Redesigning a minibinder for a hemerythrin-like protein

The target is a hemerythrin-like domain-containing protein from Nitrobacteraceae.

Target sequence: MAKIIEALLQEHQNLEKLLSVLEHELELFDHNRRPDYEILQSIIAYFEDYPQRCHHPKEEMIFGKLRERDPAAAAAYGDVDDEHETEAQRLRGFAEAVNAVLSDQEILRESFHAAVHQFIDSQREHLRKEETLLFPAALRTLHAEDWGDIDARMSDRKDPLFDGDVAEKFHNLERSILRWEQEAEQARAG

Starting binder: MKKKYDVNIYPDRDGYFVDIRAESLEEARKVKEKIRRLARENGLKFYVHLVDPDEDPPSIQVFIE

Modelled complex:
């Protein structure tokens, strides 16, 4: 399997950890408990950073190579760049809902829930579509020189949350991930 | 005479979840503002007001810490 596909799959697992934390916070909200809005802000800040700067460009380059090699397969998939713009719009809607709450603006309970839920669902569907459609099509279609070209152009940029040296603004989010992973392990063992 | 509103306070994390229910959202907002003032006078943060006009009775939910 191409080295960059392995990296992207690992990054998808990292994104899913964040979506799981967000889903737990939404479950608190659904049971009339206070979500940790600092955690929500940290998730937003993360999605505004590493995915847009590093993750998405890798996928867009893969899609560009697929379009060059097999325009019909690329057309059948859709357009990765349009999907990433849709993700940015969903992220913006989520961020606006959190900002309204924190700026002491009244927001309908249902509107807040919808903004968060739609972001989670949109992100998960996007990851699934890439894993089941884009990556397999690229692996079948791209040649060794295409993968070499992608590898040569892609530099390893440090992930501020998942690459060991966690940025200060993400320390609380890191603890939340570890807490929910520990609770998930306890539930399976019990 | 029946109360015009009901306030339920629950411990939550490092603070309190406060559920305000009243015959109308306008009455719930009046109660919210009284609670906001009391929180400020006691050095507590007051934030998050989620509005549910479709509950019976209508509600506003706030957090204090």
């Amino acid at each position: 399997m191409a080295k960059i596909i392995e990296a992207l799959l690992q990054e998808h697992q990292n994104l899913e950890k964040l979506l799981s934390v967000l889903e737990h916070e939404l479950e608190l909200f659904d049971h009339n408990r206070r979500p940790d809005y600092e955690i929500l802000q940290s998730i937003i800040a993360y999605f505004e950073d590493y995915p847009q700067r590093c993750h998405h460009p890798k996928e867009e380059m893969i899609f560009g190579k697929l379009r060059e090699r097999d325009p019909a397969a690329a057309a059948a998939y859709g357009d990765v760049d349009d999907e990433h713009e849709t993700e940015a719009q969903r992220l913006r809607g989520f961020a606006e809902a959190v900002n309204a709450v924190l700026s002491d603006q009244e927001i309908l309970r249902e509107s807040f829930h919808a903004a968060v839920h739609q972001f989670i669902d949109s992100q998960r569907e996007h990851l699934r579509k890439e894993e089941t459609l884009l990556f397999p099509a690229a692996l079948r279609t791209l040649h060794a020189e295409d993968w070499g070209d992608i590898d040569a152009r892609m530099s390893d940029r440090k992930d501020p949350l998942f690459d060991g040296d966690v940025a200060e603004k993400f320390h609380n989010l890191e603890r939340s991930i570890l807490r929910w992973e520990q609770e998930a392990e306890q539930a399976r063992a019990g | 005479m029946k109360k015009k509103y009901d306030v339920n306070i629950y411990p939550d994390r490092d603070g309190y979840f406060v559920d305000i229910r009243a015959e109308s959202l306008e009455e719930a907002r009046k109660v919210k503002e009284k609670i906001r003032r009391l929180a400020r006078e006691n050095g507590l943060k007051f934030y998050v007001h989620l509005v549910d006009p479709d509950e019976d009775p209508p509600s506003i939910q706030v957090f204090i810490e």

All structures here are models, and every effect on binding is predicted by scoring them rather than measured.

Step 1 puts methionine in place of the binder's Leu50, isoleucine in place of Asp52 and leucine in place of Phe63. The set is predicted to weaken binding. Leu50, on the fourth strand, rests against the target's Phe29 and Arg109, Asp52 grazes Arg109, and Phe63 lies on the target's Arg34. The variant cannot be placed reliably, and no single swap can be blamed. The starting design remains the template, the best so far.

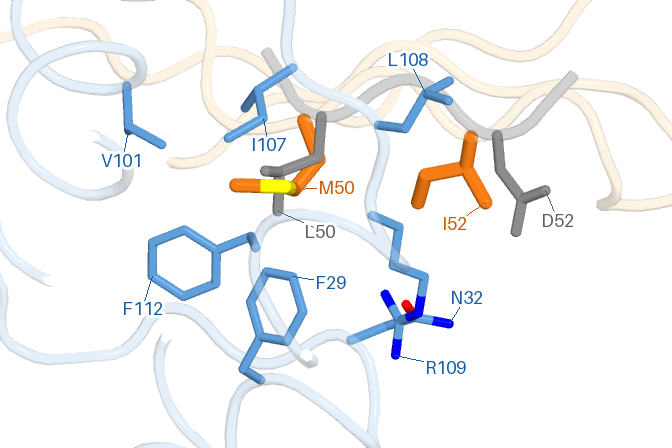
Methionine and isoleucine in place of Leu50 and Asp52 near the target's Phe29 and Arg109, with old side chains gray, new ones orange and target residues blue. In every panel, a dashed line is a polar contact in that particular model; the description keeps to bonds found in a majority of the models.

Step 2 tries asparagine in place of Arg29, in the binder's first helix. Predicted binding weakens sharply. The arginine packs against the target's Glu106 and forms a salt bridge with it. Asparagine is short and neutral, and losing that pairing may be why the model finds no dependable pose.

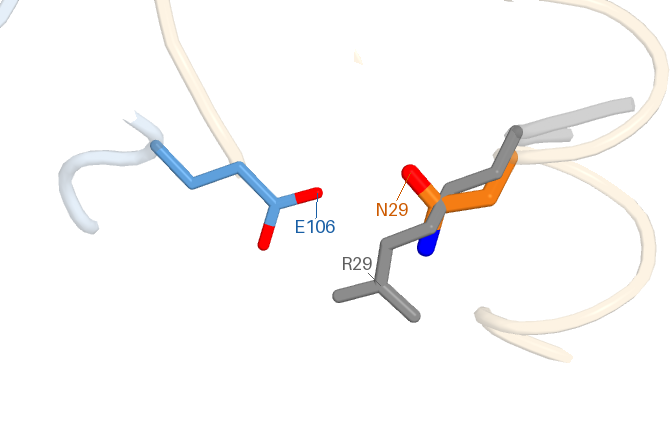
Asparagine in place of Arg29, with the target's Glu106.

In step 3, glutamate takes the place of Asp12 on the first strand. The score is essentially unchanged. The salt bridge to the target's Arg33 and the packing on Arg34 survive, although a hydrogen bond to the Arg34 backbone goes. Either acid seems acceptable, and the template keeps aspartate.

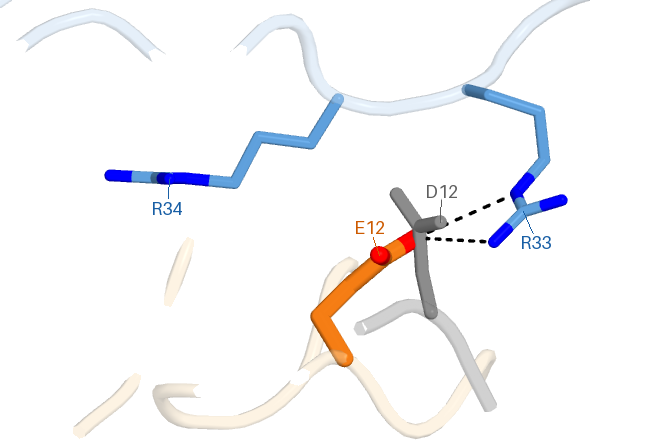
Glutamate in place of Asp12, with the target's Arg33 and Arg34.

Step 4 combines lysine in place of Arg13, proline in place of Arg29 and leucine in place of Phe63. The result is far inferior by the score. In the template, the loop residue Arg13 bridges to the target's Glu25 and Asp36. The variant has no trustworthy pose. Proline removes the charge facing the target's Glu106 and tends to break helices, making it a plausible but unisolated cause.

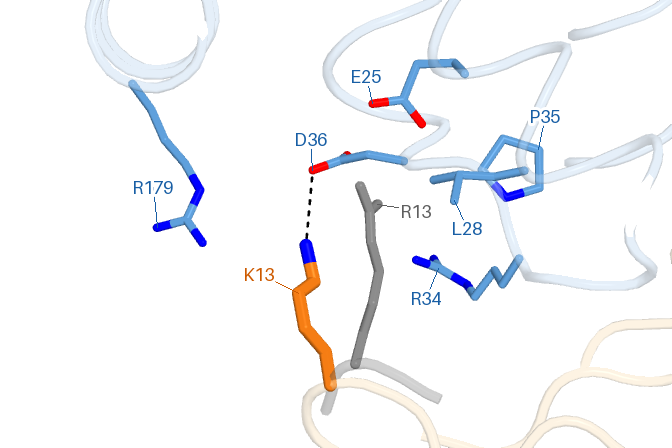
Lysine in place of Arg13, with the target's Glu25, Arg34 and Asp36.

Step 5 brings leucine in place of Arg29, aspartate in place of Phe46 and valine in place of Leu50. A large loss of binding is predicted, and the pose is again uncertain. Leucine cannot pair with the target's Glu106, aspartate puts an acid where Phe46 skims the target's Asp104, and valine offers less bulk to its Phe29. Any of these could contribute.

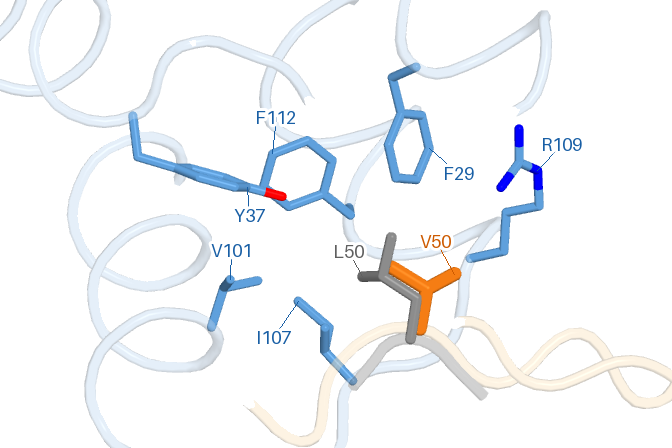
Valine in place of Leu50, with the target's Phe29, Tyr37 and Arg109.

Step 6 tests isoleucine in place of Leu50. This is predicted to strengthen binding, and the variant becomes the template. Both residues sit against the target's Phe29 and Arg109, so the contacts do not explain the gain. Isoleucine keeps leucine's size while branching nearer the backbone, which may suit the strand.

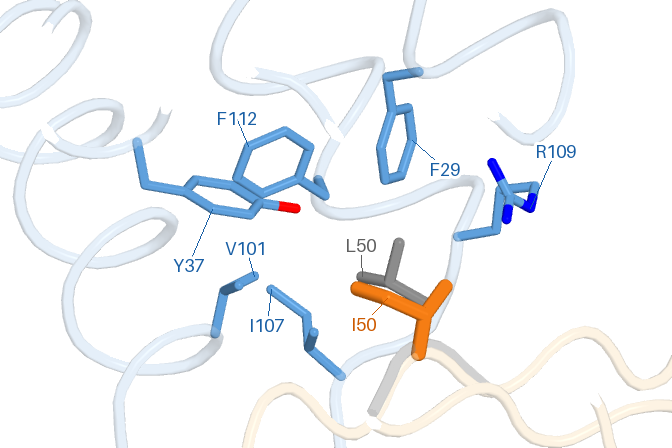
Isoleucine in place of Leu50, with the target's Phe29, Ile107 and Arg109.

Step 7 has lysine in place of His49, in the loop before the fourth strand. By the score, it is much inferior to the template. Histidine hydrogen-bonds to the target's Asp104 and lies along Asp104, Gln105 and Glu106. Lysine keeps the packing, forms a salt bridge with Asp104 and reaches the target's Ser103 backbone. Those contacts leave the drop unexplained, though a flat ring may fit better than a flexible chain.

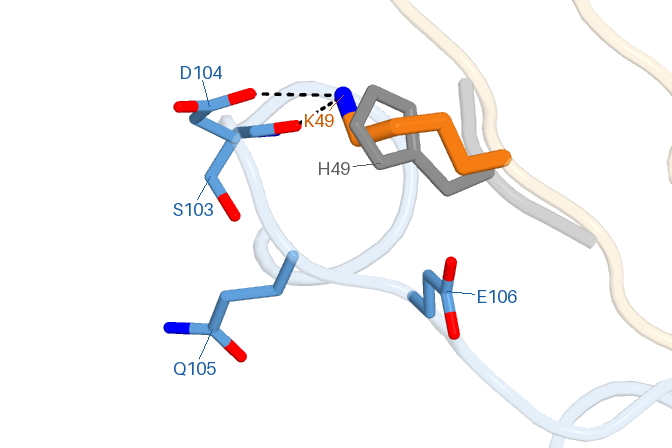
Lysine in place of His49, with the target's Ser103 through Glu106.

Step 8 puts glutamate in place of the binder's loop residue Asp54. Predicted binding holds about level. Aspartate sits near the target's like-charged Glu110, while glutamate has no lasting partner. Easing that proximity brings no evident benefit, so the template stands.

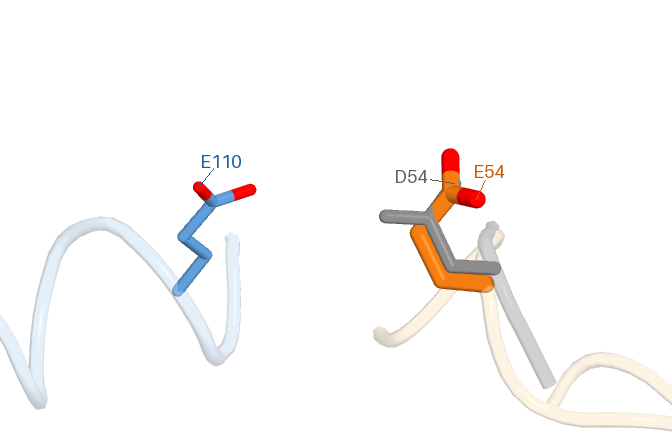
Glutamate in place of Asp54, with the target's Glu110.

Step 9 pairs tryptophan in place of Phe46 with glutamine in place of Tyr47, both on the third strand. Together they are predicted to weaken binding greatly. Position 46 only brushes the target's Asp104 either way, while position 47 trades packing on the target's Leu102 for a hydrogen bond to Arg34. That may be a poor exchange, but the effect of the bulkier tryptophan cannot be separated from it.

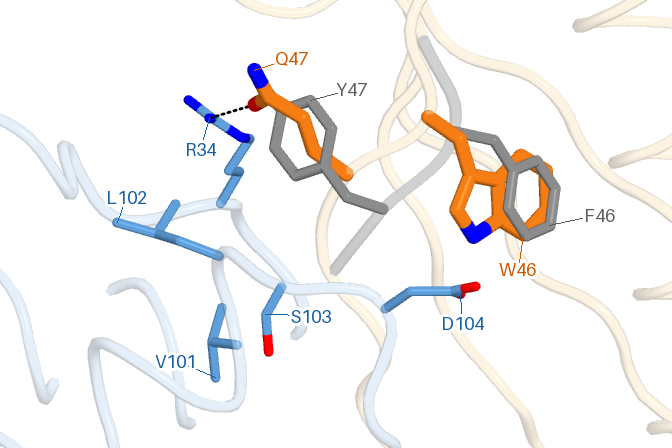
Tryptophan and glutamine in place of Phe46 and Tyr47, with the target's Arg34, Leu102 and Asp104.

In step 10, tyrosine stands in place of Arg36 in the first helix. The variant is inferior by the score. Arginine forms a salt bridge with the target's Asp104, which the neutral ring hardly reaches. The lost charge pair is the likely cost.

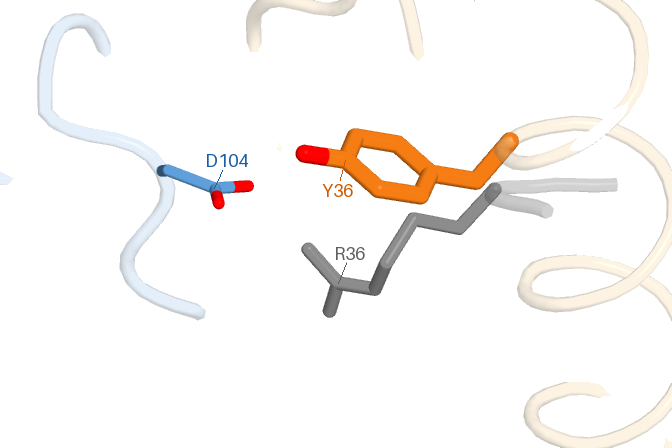
Tyrosine in place of Arg36, with the target's Asp104.

Step 11 tries phenylalanine in place of the same Arg36. Predicted binding falls steeply. The bridge to the target's Asp104 disappears, and no persistent contact replaces it. Without even tyrosine's hydroxyl, the ring presumably has little to offer an acid.

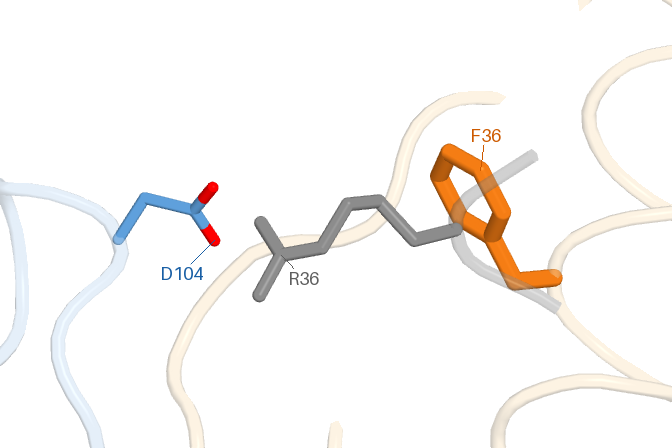
Phenylalanine in place of Arg36, with the target's Asp104.

Step 12 introduces serine in place of Arg13, tryptophan in place of Arg29 and tyrosine in place of Gln61. These swaps are predicted to weaken binding markedly. They remove side chains that pack on the target's Asp36, pair with its Glu106 and, from the fifth strand, hydrogen-bond to its Asn32 and Arg109. No reliable pose emerges, and replacing Arg29 could account for that without the other swaps.

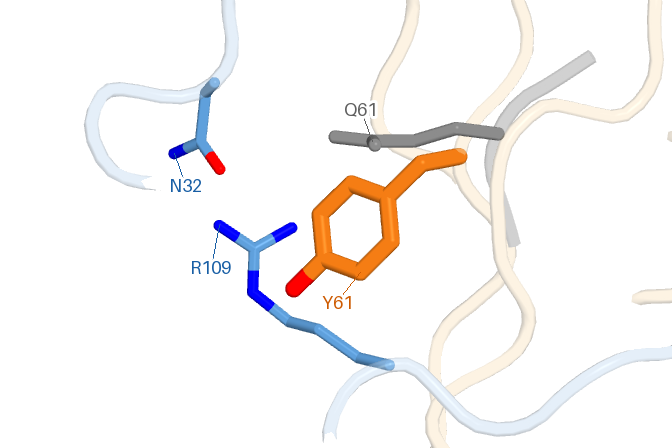
Tyrosine in place of Gln61, with the target's Asn32 and Arg109.

Step 13 uses glycine in place of Arg13 and phenylalanine in place of His49. The pair proves far inferior by the score. In the template, Arg13 bonds to the target's Arg34 backbone and rests on Asp36, while His49 bonds to the target's Asp104. Glycine has no side chain and phenylalanine's cannot donate a hydrogen bond, but the placement is too uncertain to show which matters.

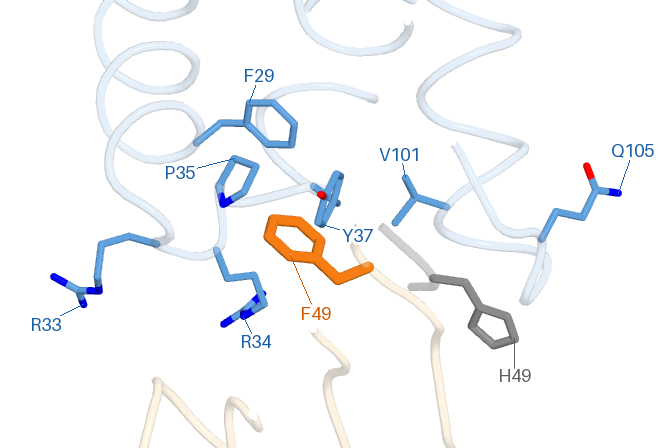
Phenylalanine in place of His49, with target residues including Tyr37, Val101 and Gln105.

Step 14 puts glutamine in place of Asp12. The prediction is weaker binding. Both residues only graze the target's Arg34 in these models, so direct contacts say little. Since the similarly sized glutamate was tolerated, negative charge near the target's Arg33 and Arg34 probably helps.

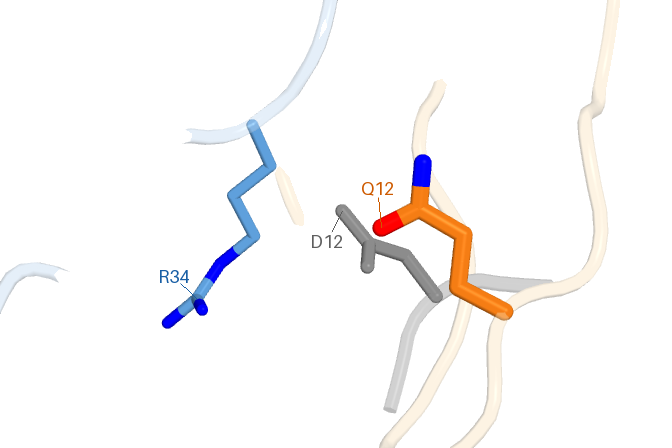
Glutamine in place of Asp12, with the target's Arg34.

Step 15 combines tryptophan in place of Arg13, proline in place of Arg36 and valine in place of Ile60. Binding is predicted to weaken substantially, with no convincing pose. The arginine contacts with the target's Asp36 and Asp104 are given up, and proline may distort the helix. Ile60, on the fifth strand, scarcely meets the target's Glu106, though its share is unknown.

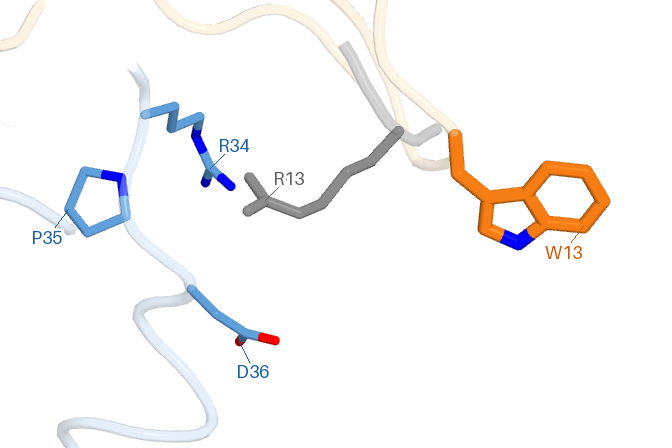
Tryptophan in place of Arg13, laid onto the template's pose, with the target's Arg34, Pro35 and Asp36.

Step 16 tries glutamate in place of Val48, in the loop after the third strand. It is superior by the score and becomes the template. Glutamate preserves valine's packing on the target's Tyr37 and Val101 and its backbone bond to Val101, and adds a salt bridge to the target's Arg34. Its carbon stem apparently does the nonpolar work while its tip reaches the charge.

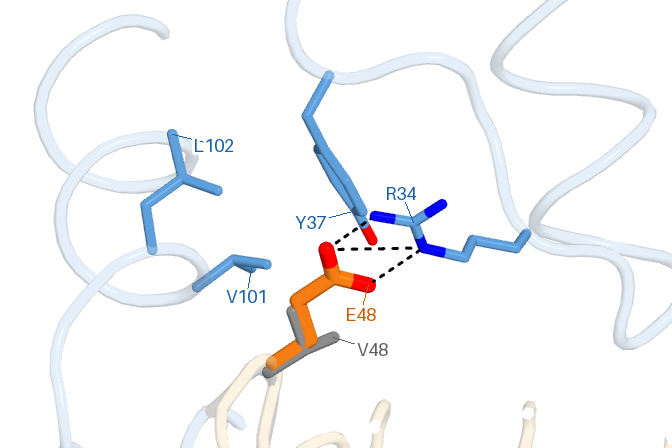
Glutamate in place of Val48, with the target's Arg34, Tyr37 and Val101.

Step 17 sets arginine in place of both Tyr10 and Tyr47. The pair is predicted to strengthen binding, and both swaps enter the template. On the first strand, Arg10 packs on the target's Asn32 and bonds to its backbone, where tyrosine had no regular partner. Arg47 loses tyrosine's light contacts with the target's Arg34, Val101 and Ser103. The binder's Asp12 regains its bridge to the target's Arg33, while its Glu55 and Gln61 lose bonds to Asn32. Arg10 looks the likelier contributor, but neither swap is tested alone.

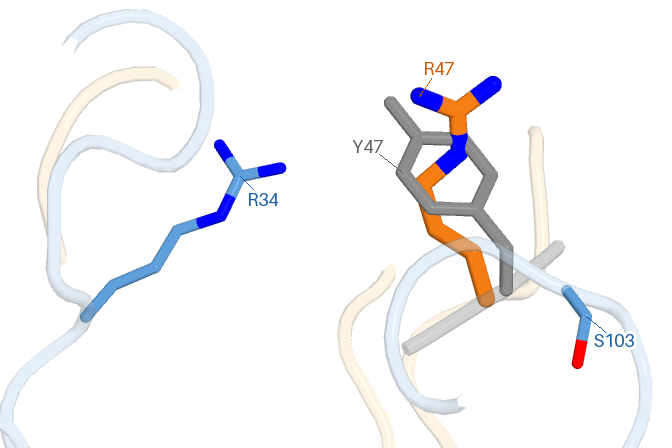
Arginine in place of Tyr47, with the target's Arg34 and Ser103.

Step 18 brings isoleucine in place of Phe17, phenylalanine in place of His49 and tryptophan in place of Phe63. The combination is superior by the score and is carried forward. Ile17, on the second strand, keeps contact with the target's Arg33 but leaves Arg34, on which Trp63 still lies. Phe49 gives up the hydrogen bond to the target's Asp104 and the packing on Gln105, yet stays against Asp104 and Glu106. The binder's Arg47 takes over the Asp104 bridge from Arg36, Arg13 gains one to the target's Glu25, and the binder's Glu65 loses one to Arg34. The credit cannot be divided, but phenylalanine at 49, also present in step 13, is evidently tolerated in this setting.

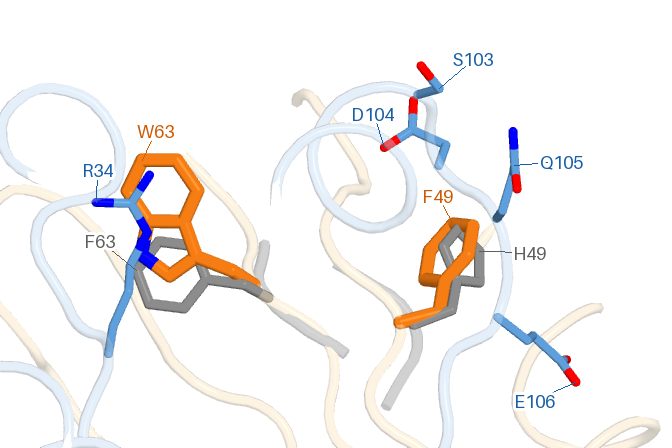
Phenylalanine and tryptophan in place of His49 and Phe63, with the target's Arg34, Asp104 and Glu106.

This design is the best overall, far superior to the start by the score and with a confidently modelled interface. It carries Arg10, Ile17, Arg47, Glu48, Phe49, Ile50 and Trp63.

Final binder: MKKKYDVNIRPDRDGYIVDIRAESLEEARKVKEKIRRLARENGLKFREFIVDPDEDPPSIQVWIE

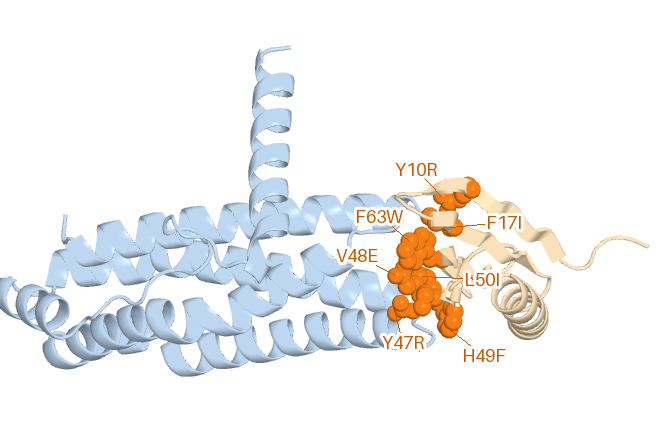
The whole final complex, with the target pale blue, the binder pale orange and the changed side chains as orange spheres.

The predictions favor a binder that complements two oppositely charged target loops. For the acidic one, they favor Arg29, supported by Lys32, against the target's Glu106, and an arginine at binder position 36 or 47 that reaches Asp104. For the basic loop, they favor acids at binder positions 12 and 48, facing the target's Arg33 and Arg34. The best model also sets the binder's Arg10 on the target's Asn32, Arg13 by Glu25 and Asp36, Ile17 on Arg33 and Trp63 on Arg34, though none of these is tested alone.

Between the loops, the models favor a ring at binder position 49 and isoleucine at 50 against the target's Phe29, with the backbone of binder residues 49 and 51 bonded to the target's Ile107 and Arg109. They disfavor replacing Arg29, neutralizing position 12, putting lysine at 49, and putting an aromatic at 36 while that position supplies the bridge to Asp104. Replacing Arg13 also looks risky, although that evidence comes only from combined swaps.